Our target was the polyhydroxyalkanoic acid system protein from Myxococcia: MAKVVVQQNHSLSPDEAISKIAGFQEMMAKYGVKAKWKGHHADLKGLGVSGSIDVSDSEVVVTLKLGMMAKAAGVDADRLKKSIEKRLGPALSDG

We started from this antibody Fv, with its heavy chain (HC) and light chain (LC) each numbered sequentially: VH: EVQLVQSGAEVKKPGESLKISCKGSGYTSDNYVIGWVRQMPGKGLEWMGIIDPEKGNIRYSPSFQGQVTISADKSITTAYLQWSSLKASDTAMYYCARYEELDSEVKEHWGQGTLVTVSS VL: DIVMTQTPLSSPVTLGQPASISCRSSQSFSEPFATDFIYWLQQRPGQPPRLLIYEASKRASGVPDRFSGSGAGTDFTLKISRVEAEDVGVYYCMQYLESPLTFGGGTKVEIK

Structure prediction before any mutation:
Amino acid sequence: MAKVVVQQNHSLSPDEAISKIAGFQEMMAKYGVKAKWKGHHADLKGLGVSGSIDVSDSEVVVTLKLGMMAKAAGVDADRLKKSIEKRLGPALSDG
Amino acid sequence: EVQLVQSGAEVKKPGESLKISCKGSGYTSDNYVIGWVRQMPGKGLEWMGIIDPEKGNIRYSPSFQGQVTISADKSITTAYLQWSSLKASDTAMYYCARYEELDSEVKEHWGQGTLVTVSS
Amino acid sequence: DIVMTQTPLSSPVTLGQPASISCRSSQSFSEPFATDFIYWLQQRPGQPPRLLIYEASKRASGVPDRFSGSGAGTDFTLKISRVEAEDVGVYYCMQYLESPLTFGGGTKVEIK
Repeated sequence: MAKVVVQQNHSLSPDEAISKIAGFQEMMAKYGVKAKWKGHHADLKGLGVSGSIDVSDSEVVVTLKLGMMAKAAGVDADRLKKSIEKRLGPALSDG
Repeated sequence: EVQLVQSGAEVKKPGESLKISCKGSGYTSDNYVIGWVRQMPGKGLEWMGIIDPEKGNIRYSPSFQGQVTISADKSITTAYLQWSSLKASDTAMYYCARYEELDSEVKEHWGQGTLVTVSS
Repeated sequence: DIVMTQTPLSSPVTLGQPASISCRSSQSFSEPFATDFIYWLQQRPGQPPRLLIYEASKRASGVPDRFSGSGAGTDFTLKISRVEAEDVGVYYCMQYLESPLTFGGGTKVEIK
């Protein structure tokens, strides 16, 4: 069962953190995953993918569950996790 | 509107080869997969495998691995299911189904089915 | 393999009365988002299956609101609030979280 959880600390306001992770959302769209925001929470949906982004005043948490259709489309959980970490850390570290 | 049209019914003998097709039209996205499902006479549904025609990735059910070949030609929006040597136990209705997610809604479209009868 | 066990096998129902179909999975869908991979299909006599419910509880486009899905963990339910003649057919639950994709054995809804 493929699951991706990435947590990244930040010292920004939630609104600033959301604006800083725009590149992460573009990368997710490349995987066919779209974000639908409601406040500081986003639902993530794609073919065989469900998840969330939760933004607080101290952290961003990305959670994804990958089903069979995502795997059939070539989505690899480990690569996706590394891609998220690579984008999320630098985007939020400038505080 | 998405439509899937399958090739016509087949009557075959054991040992013969067969390739059946599932032709799509009305696709509005290249982010989808095609699944093949078997339904033996009077029985339920069985998943055989799934293909991403755009990327060429395939995943078979363990029960069907090595028993069939799933393939696609994206230039004509057609998926295929193929046997190299049919058995009487392959007698069944075969469905293709297209799965996609669009605007946070799951969409699923099914072909009309291809009846394959294998008898000596 | 995740086994999906449906009950009843057959559900004779008087027109206008409710029907309830149960699906039990051999593994729990209690992790976050796991129930998003539970679907219900309808197969009318002589027809291919069609999607009724996706993500355990969301109706597919064009599906009447008399159909509803619910459930968590190992127990999922499809309800038809008032059965109509066009609802005759076989209903299947399925999961597409893990390989192989698996269906329940089916529940035949028929008018008595």

Every verdict on binding here rests on predicted structures, so contacts and outcomes alike were computed rather than measured.

## Round 1: HC V106F

We began in CDR-H3, where HC V106, which had no consistent contact with the target, became phenylalanine. In terms of predicted binding, this substitution made the binder superior to the start, and the variant became our working design.

The new ring lay against target M69. Presumably it reached a hydrophobic partner that valine was too short to touch. Nearby, target L47 traded its contact with HC N31 for contacts with HC V33 and E101.

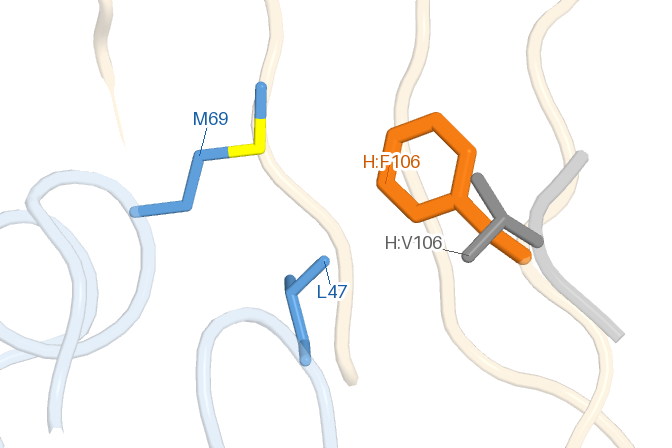
HC V106F is shown with the old side chain in gray, the new one in orange, and target L47 and M69 in blue. In every panel, a dashed line is a polar contact in that particular model; the discussion ignores those that don't recur across predictions.

## Round 2: HC D52F/LC S99D

Next came a pair of substitutions. HC D52, in CDR-H2, rested on target A73, while LC S99, in CDR-L3, only grazed target M68. In the HC D52F/LC S99D variant, the modelled interaction was preserved, and we kept the working design as it was.

Each new side chain met the same partner as before, although HC R59 lost its contacts with target M68 and K71. The larger ring apparently found little extra surface to cover.

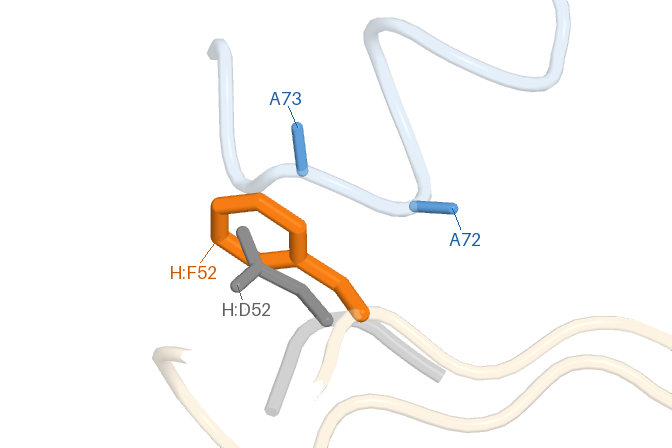
HC D52F is shown beside target A72 and A73.

## Round 3: HC F106I

We returned to HC F106, the ring on target M69, and replaced it with isoleucine. Taken alone, this variant was predicted to bind less tightly than the working design, so phenylalanine stayed.

Isoleucine lost target M69 and merely brushed target G46 and L47. With valine and isoleucine both falling short, hydrophobicity alone seemed insufficient. The position probably needed the reach and flat face of a ring, which suits a methionine partner.

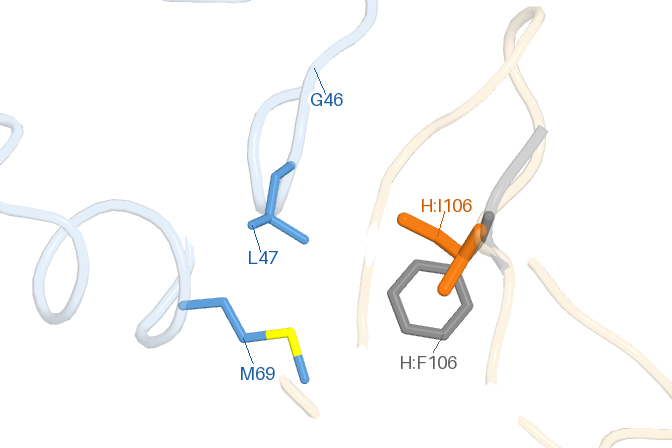
HC F106I is shown with target G46, L47 and M69.

## Round 4: HC S104F

In the same loop, HC S104 touched target K45. In terms of computed binding, HC S104F made the binder superior to the working design, and we carried it forward.

The phenylalanine kept target K45 and spread across target K34, A35, K36 and D43, all in strands. That may sound like a very charged place for a ring, but lysine carries its charge on a long hydrocarbon stem. The gain likely came from covering such nonpolar surface.

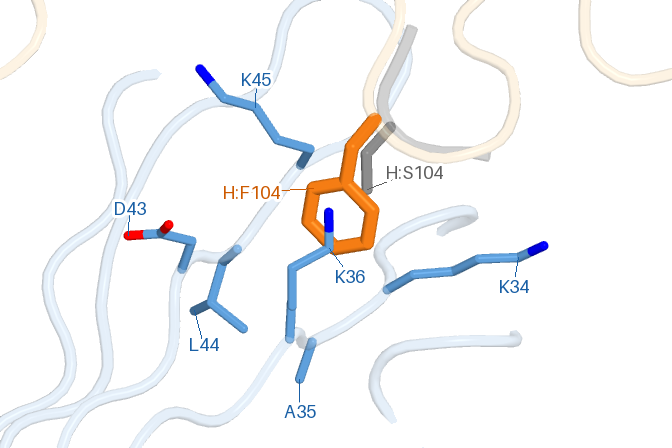
HC S104F is shown with target K34, A35, K36, D43, L44 and K45.

## Round 5: LC F33G

Over in CDR-L1, LC F33 lay across target S50, G51, S52, T63 and K65. In the LC F33G variant, the predicted interaction was weakened, and we set it aside.

Glycine made only glancing contact with target S50 and K65. A hydrogen bond appeared between LC E98 and the backbone of target M1, but it apparently could not repay the loss of a broad ring against the strands.

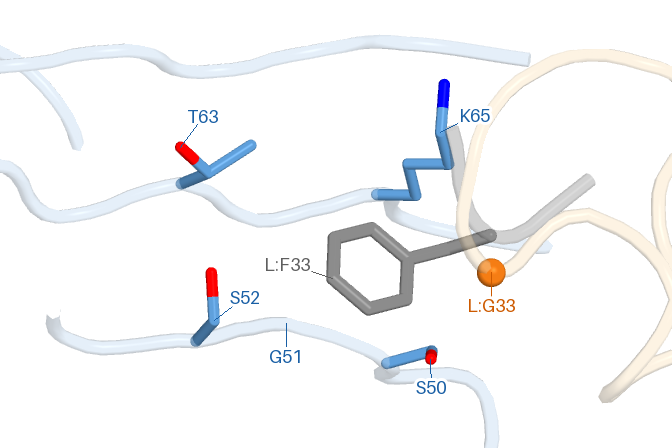
LC F33G is shown with target S50, G51, S52, T63 and K65.

## Round 6: HC N31L/E101F

HC N31, in CDR-H1, skimmed target G32 and L47, and HC E101, in CDR-H3, ran along target K45, G46 and L47. Taken as a whole, the HC N31L/E101F variant was expected to bind about as tightly as the working design, and it was not adopted.

Both replacements kept the old contacts, while HC F104 lost touch with target D43. Added hydrophobicity seemed to buy little when it reached nothing new.

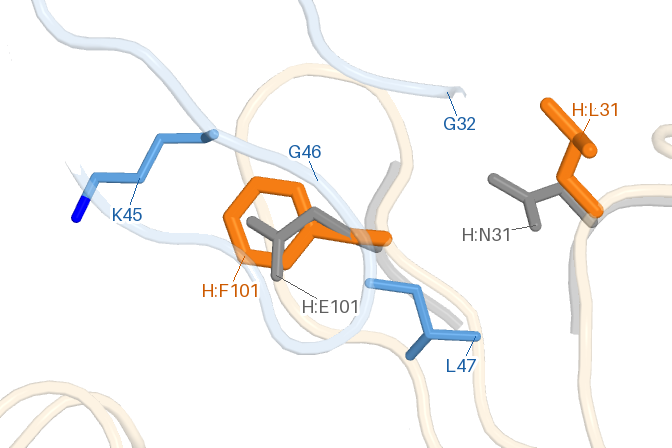
HC N31L/E101F is shown with target G32, K45, G46 and L47.

## Round 7: HC V33L/LC Y96S

HC V33, in CDR-H1, sat against target L47 and M69. LC Y96, in CDR-L3, also touched target M69 and shared a backbone-to-backbone hydrogen bond with target M68. For predicted binding, HC V33L/LC Y96S put the binder ahead of the working design, and both substitutions went forward.

Leucine kept valine's partners and extended to target A72 and A73 on the helix. Serine gave up target M69 but held the backbone bond. The longer leucine was a plausible source of the gain, though we could not separate its effect from that of removing the tyrosine.

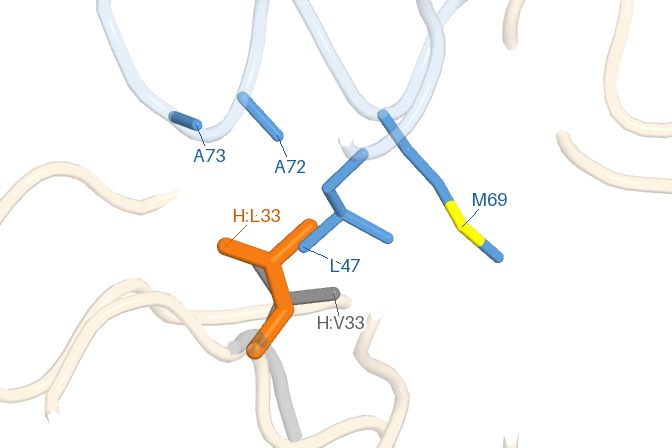
HC V33L is shown with target L47, M69, A72 and A73.

## Round 8: LC L97I/S99R

Further along CDR-L3, LC L97 touched target M1 and made its own backbone hydrogen bond to target M68, on which LC S99 also leaned. In the LC L97I/S99R variant, the computed interaction was preserved, so the working design stood.

Those contacts survived, isoleucine added target K65, and HC R59 gained a hydrogen bond to the backbone of target K71. The contacts did not explain why these additions brought no benefit.

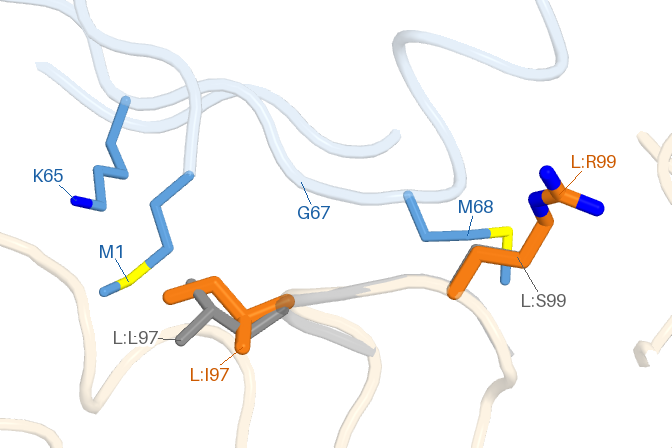
LC L97I/S99R is shown with target M1, K65, G67 and M68.

## Round 9: HC E101I/E105K

Here two CDR-H3 glutamates changed: HC E101, which lay along target K45, G46 and L47, and HC E105, which had no lasting target contact. By prediction, the HC E101I/E105K variant might well bind as tightly as the working design, and we did not keep it.

Isoleucine covered the same stretch, lysine found no steady partner, and HC F104 again lost target D43. Neither negative charge appeared essential.

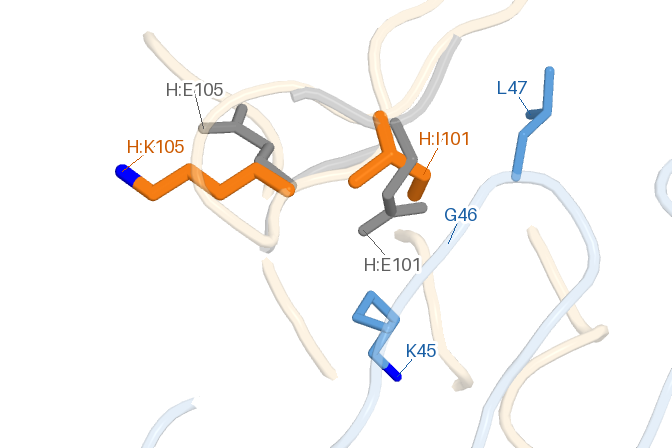
HC E101I/E105K is shown with target K45, G46 and L47.

## Round 10: HC N31G/LC S96R

HC N31 still grazed target G32 and L47, and LC S96 held its backbone bond to target M68. In terms of modelled binding, HC N31G/LC S96R left the binder on par with the working design, which we retained.

Glycine just brushed target L47. Arginine lost the backbone bond and only skimmed target G67, M68 and M69. Meanwhile, HC I50 settled against target M68 and M69, and HC N57 bonded to the backbone of target A72, so gains may have offset losses.

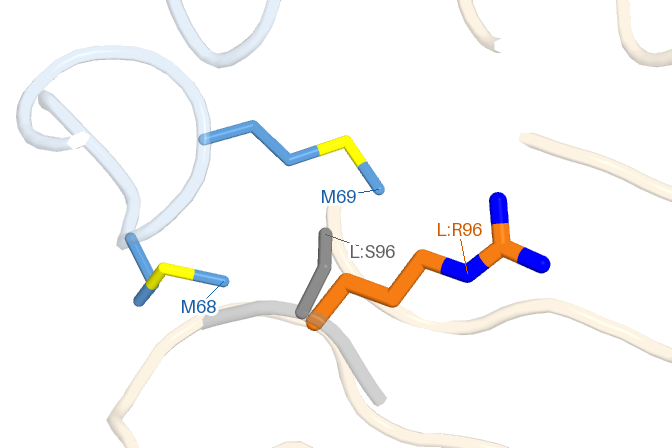
LC S96R is shown beside target M68 and M69.

## Round 11: HC K55I

In CDR-H2, HC K55 made a hydrogen bond to the backbone of target A73. In the HC K55I variant, the predicted interaction held steady, and lysine stayed.

Isoleucine rested against target A73 instead, and HC N57 again bonded to the backbone of target A72. It looked like a roughly even exchange.

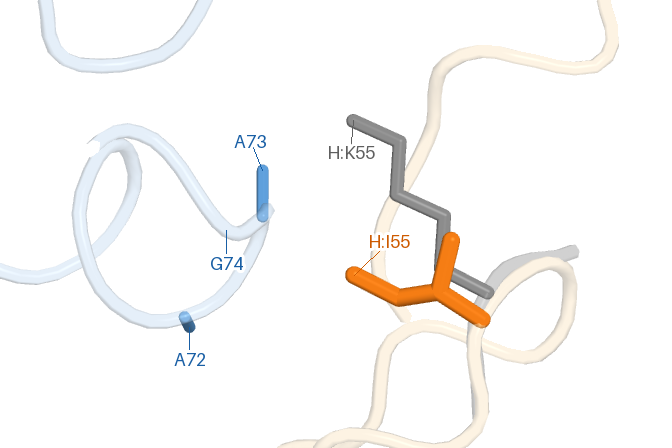
HC K55I is shown with target A72, A73 and G74.

## Round 12: LC S96D

We came back to LC S96, with its backbone bond to target M68. Taken alone, LC S96D was expected to bind about as tightly as the working design, and it was not carried forward.

Aspartate kept the bond, which requires no particular side chain. HC I50 gained target M68 and M69, while HC R59 lost target K71 and LC F33 lost target K65. These shifts may have balanced out.

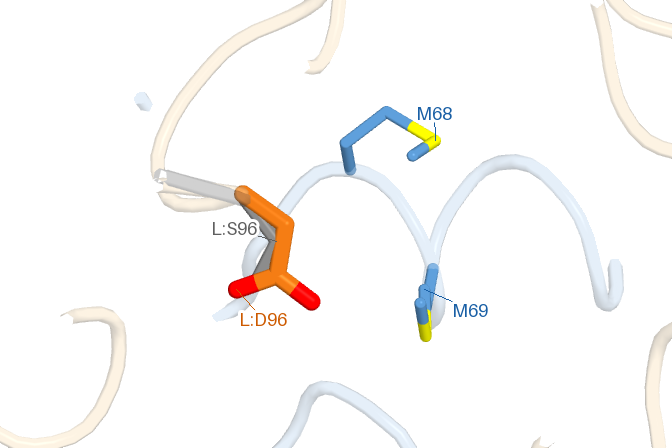
LC S96D is shown beside target M68 and M69.

## Round 13: HC E101Y

HC E101, along target K45, G46 and L47, now became tyrosine. For computed binding, this left the binder level with the working design, so nothing changed.

Tyrosine met the same residues, while HC R59 slipped off target K71 and HC F104 off target D43. Like phenylalanine earlier, this ring seemed to have no new surface to reach.

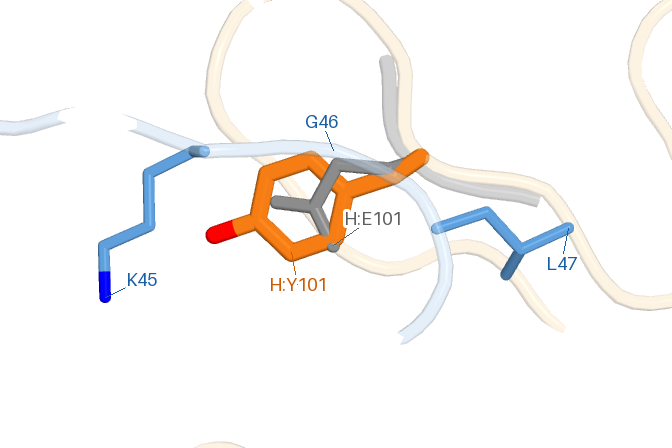
HC E101Y is shown with target K45, G46 and L47.

## Round 14: HC I34D/E101S

HC I34, in CDR-H1, had no regular contact with the target, whereas HC E101 lay along target K45 through L47. In the HC I34D/E101S variant, the modelled interaction was preserved, and the working design remained.

Aspartate found no steady target partner, and serine kept only target G46 and L47. HC L33 lost target A72, and HC F104 lost target D43. HC position 34 usually points into the antibody core, so a charge there could carry a folding cost that this comparison would miss.

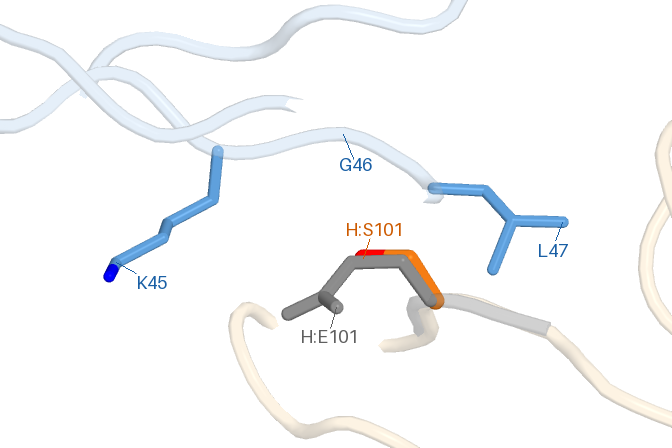
HC E101S, from the paired variant, is shown with target K45, G46 and L47.

## Round 15: HC E101S

HC E101S then came by itself, shortening the side chain that touched target K45, G46 and L47. Taken alone, it was predicted to bind about as tightly as the working design, and glutamate stayed.

Serine again let go of target K45, and HC F104 of target D43. With small, branched and aromatic replacements all tolerated, side-chain identity probably mattered little here.

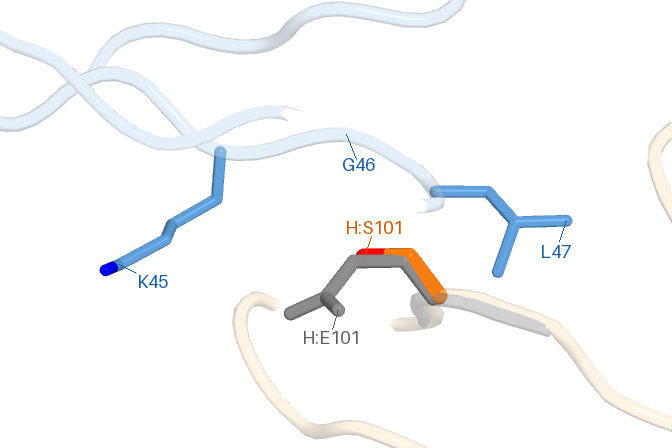
HC E101S is shown with target K45, G46 and L47.

## What the predictions favored

The best design overall carried HC V33L/S104F/V106F and LC Y96S. Its predicted binding ranked far above that of the start, and its interface was modelled with confidence.

Here is its sequence: VH: EVQLVQSGAEVKKPGESLKISCKGSGYTSDNYLIGWVRQMPGKGLEWMGIIDPEKGNIRYSPSFQGQVTISADKSITTAYLQWSSLKASDTAMYYCARYEELDFEFKEHWGQGTLVTVSS VL: DIVMTQTPLSSPVTLGQPASISCRSSQSFSEPFATDFIYWLQQRPGQPPRLLIYEASKRASGVPDRFSGSGAGTDFTLKISRVEAEDVGVYYCMQSLESPLTFGGGTKVEIK

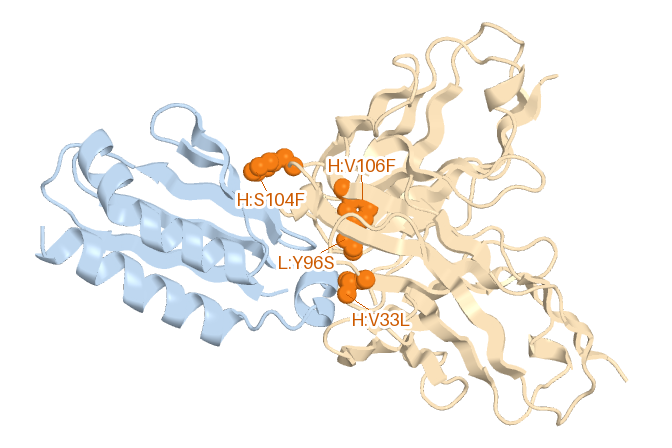
The whole final complex is shown with the target in pale blue, the binder in pale orange, and side chains that differ from the start as orange spheres.

So what did this target want? Above all, the predictions favored aromatic rings at three positions: HC F106 against target M69, HC F104 across the lysine-rich strands around target K34, K36 and K45, and LC F33 over target S50, G51, T63 and K65. They also favored leucine at HC 33, spanning target L47 and the helix, when paired with serine at LC 96.

Around these, the CDR-L3 backbone formed hydrogen bonds with target M68, which HC W47 and LC L101 also touched. Salt bridges joined LC D36 and E55 to target K45, and LC E31 to target K65. Those acids looked worth keeping, although no round tested them.

The predictions argued against smaller branched residues at HC 106 and against stripping the ring from LC 33. They were largely indifferent to the substitutions tried at HC 31, 52, 55, 101 and 105 and at LC 97 and 99. Where they did favor a larger hydrophobic side chain, it reached target surface that the old one had missed.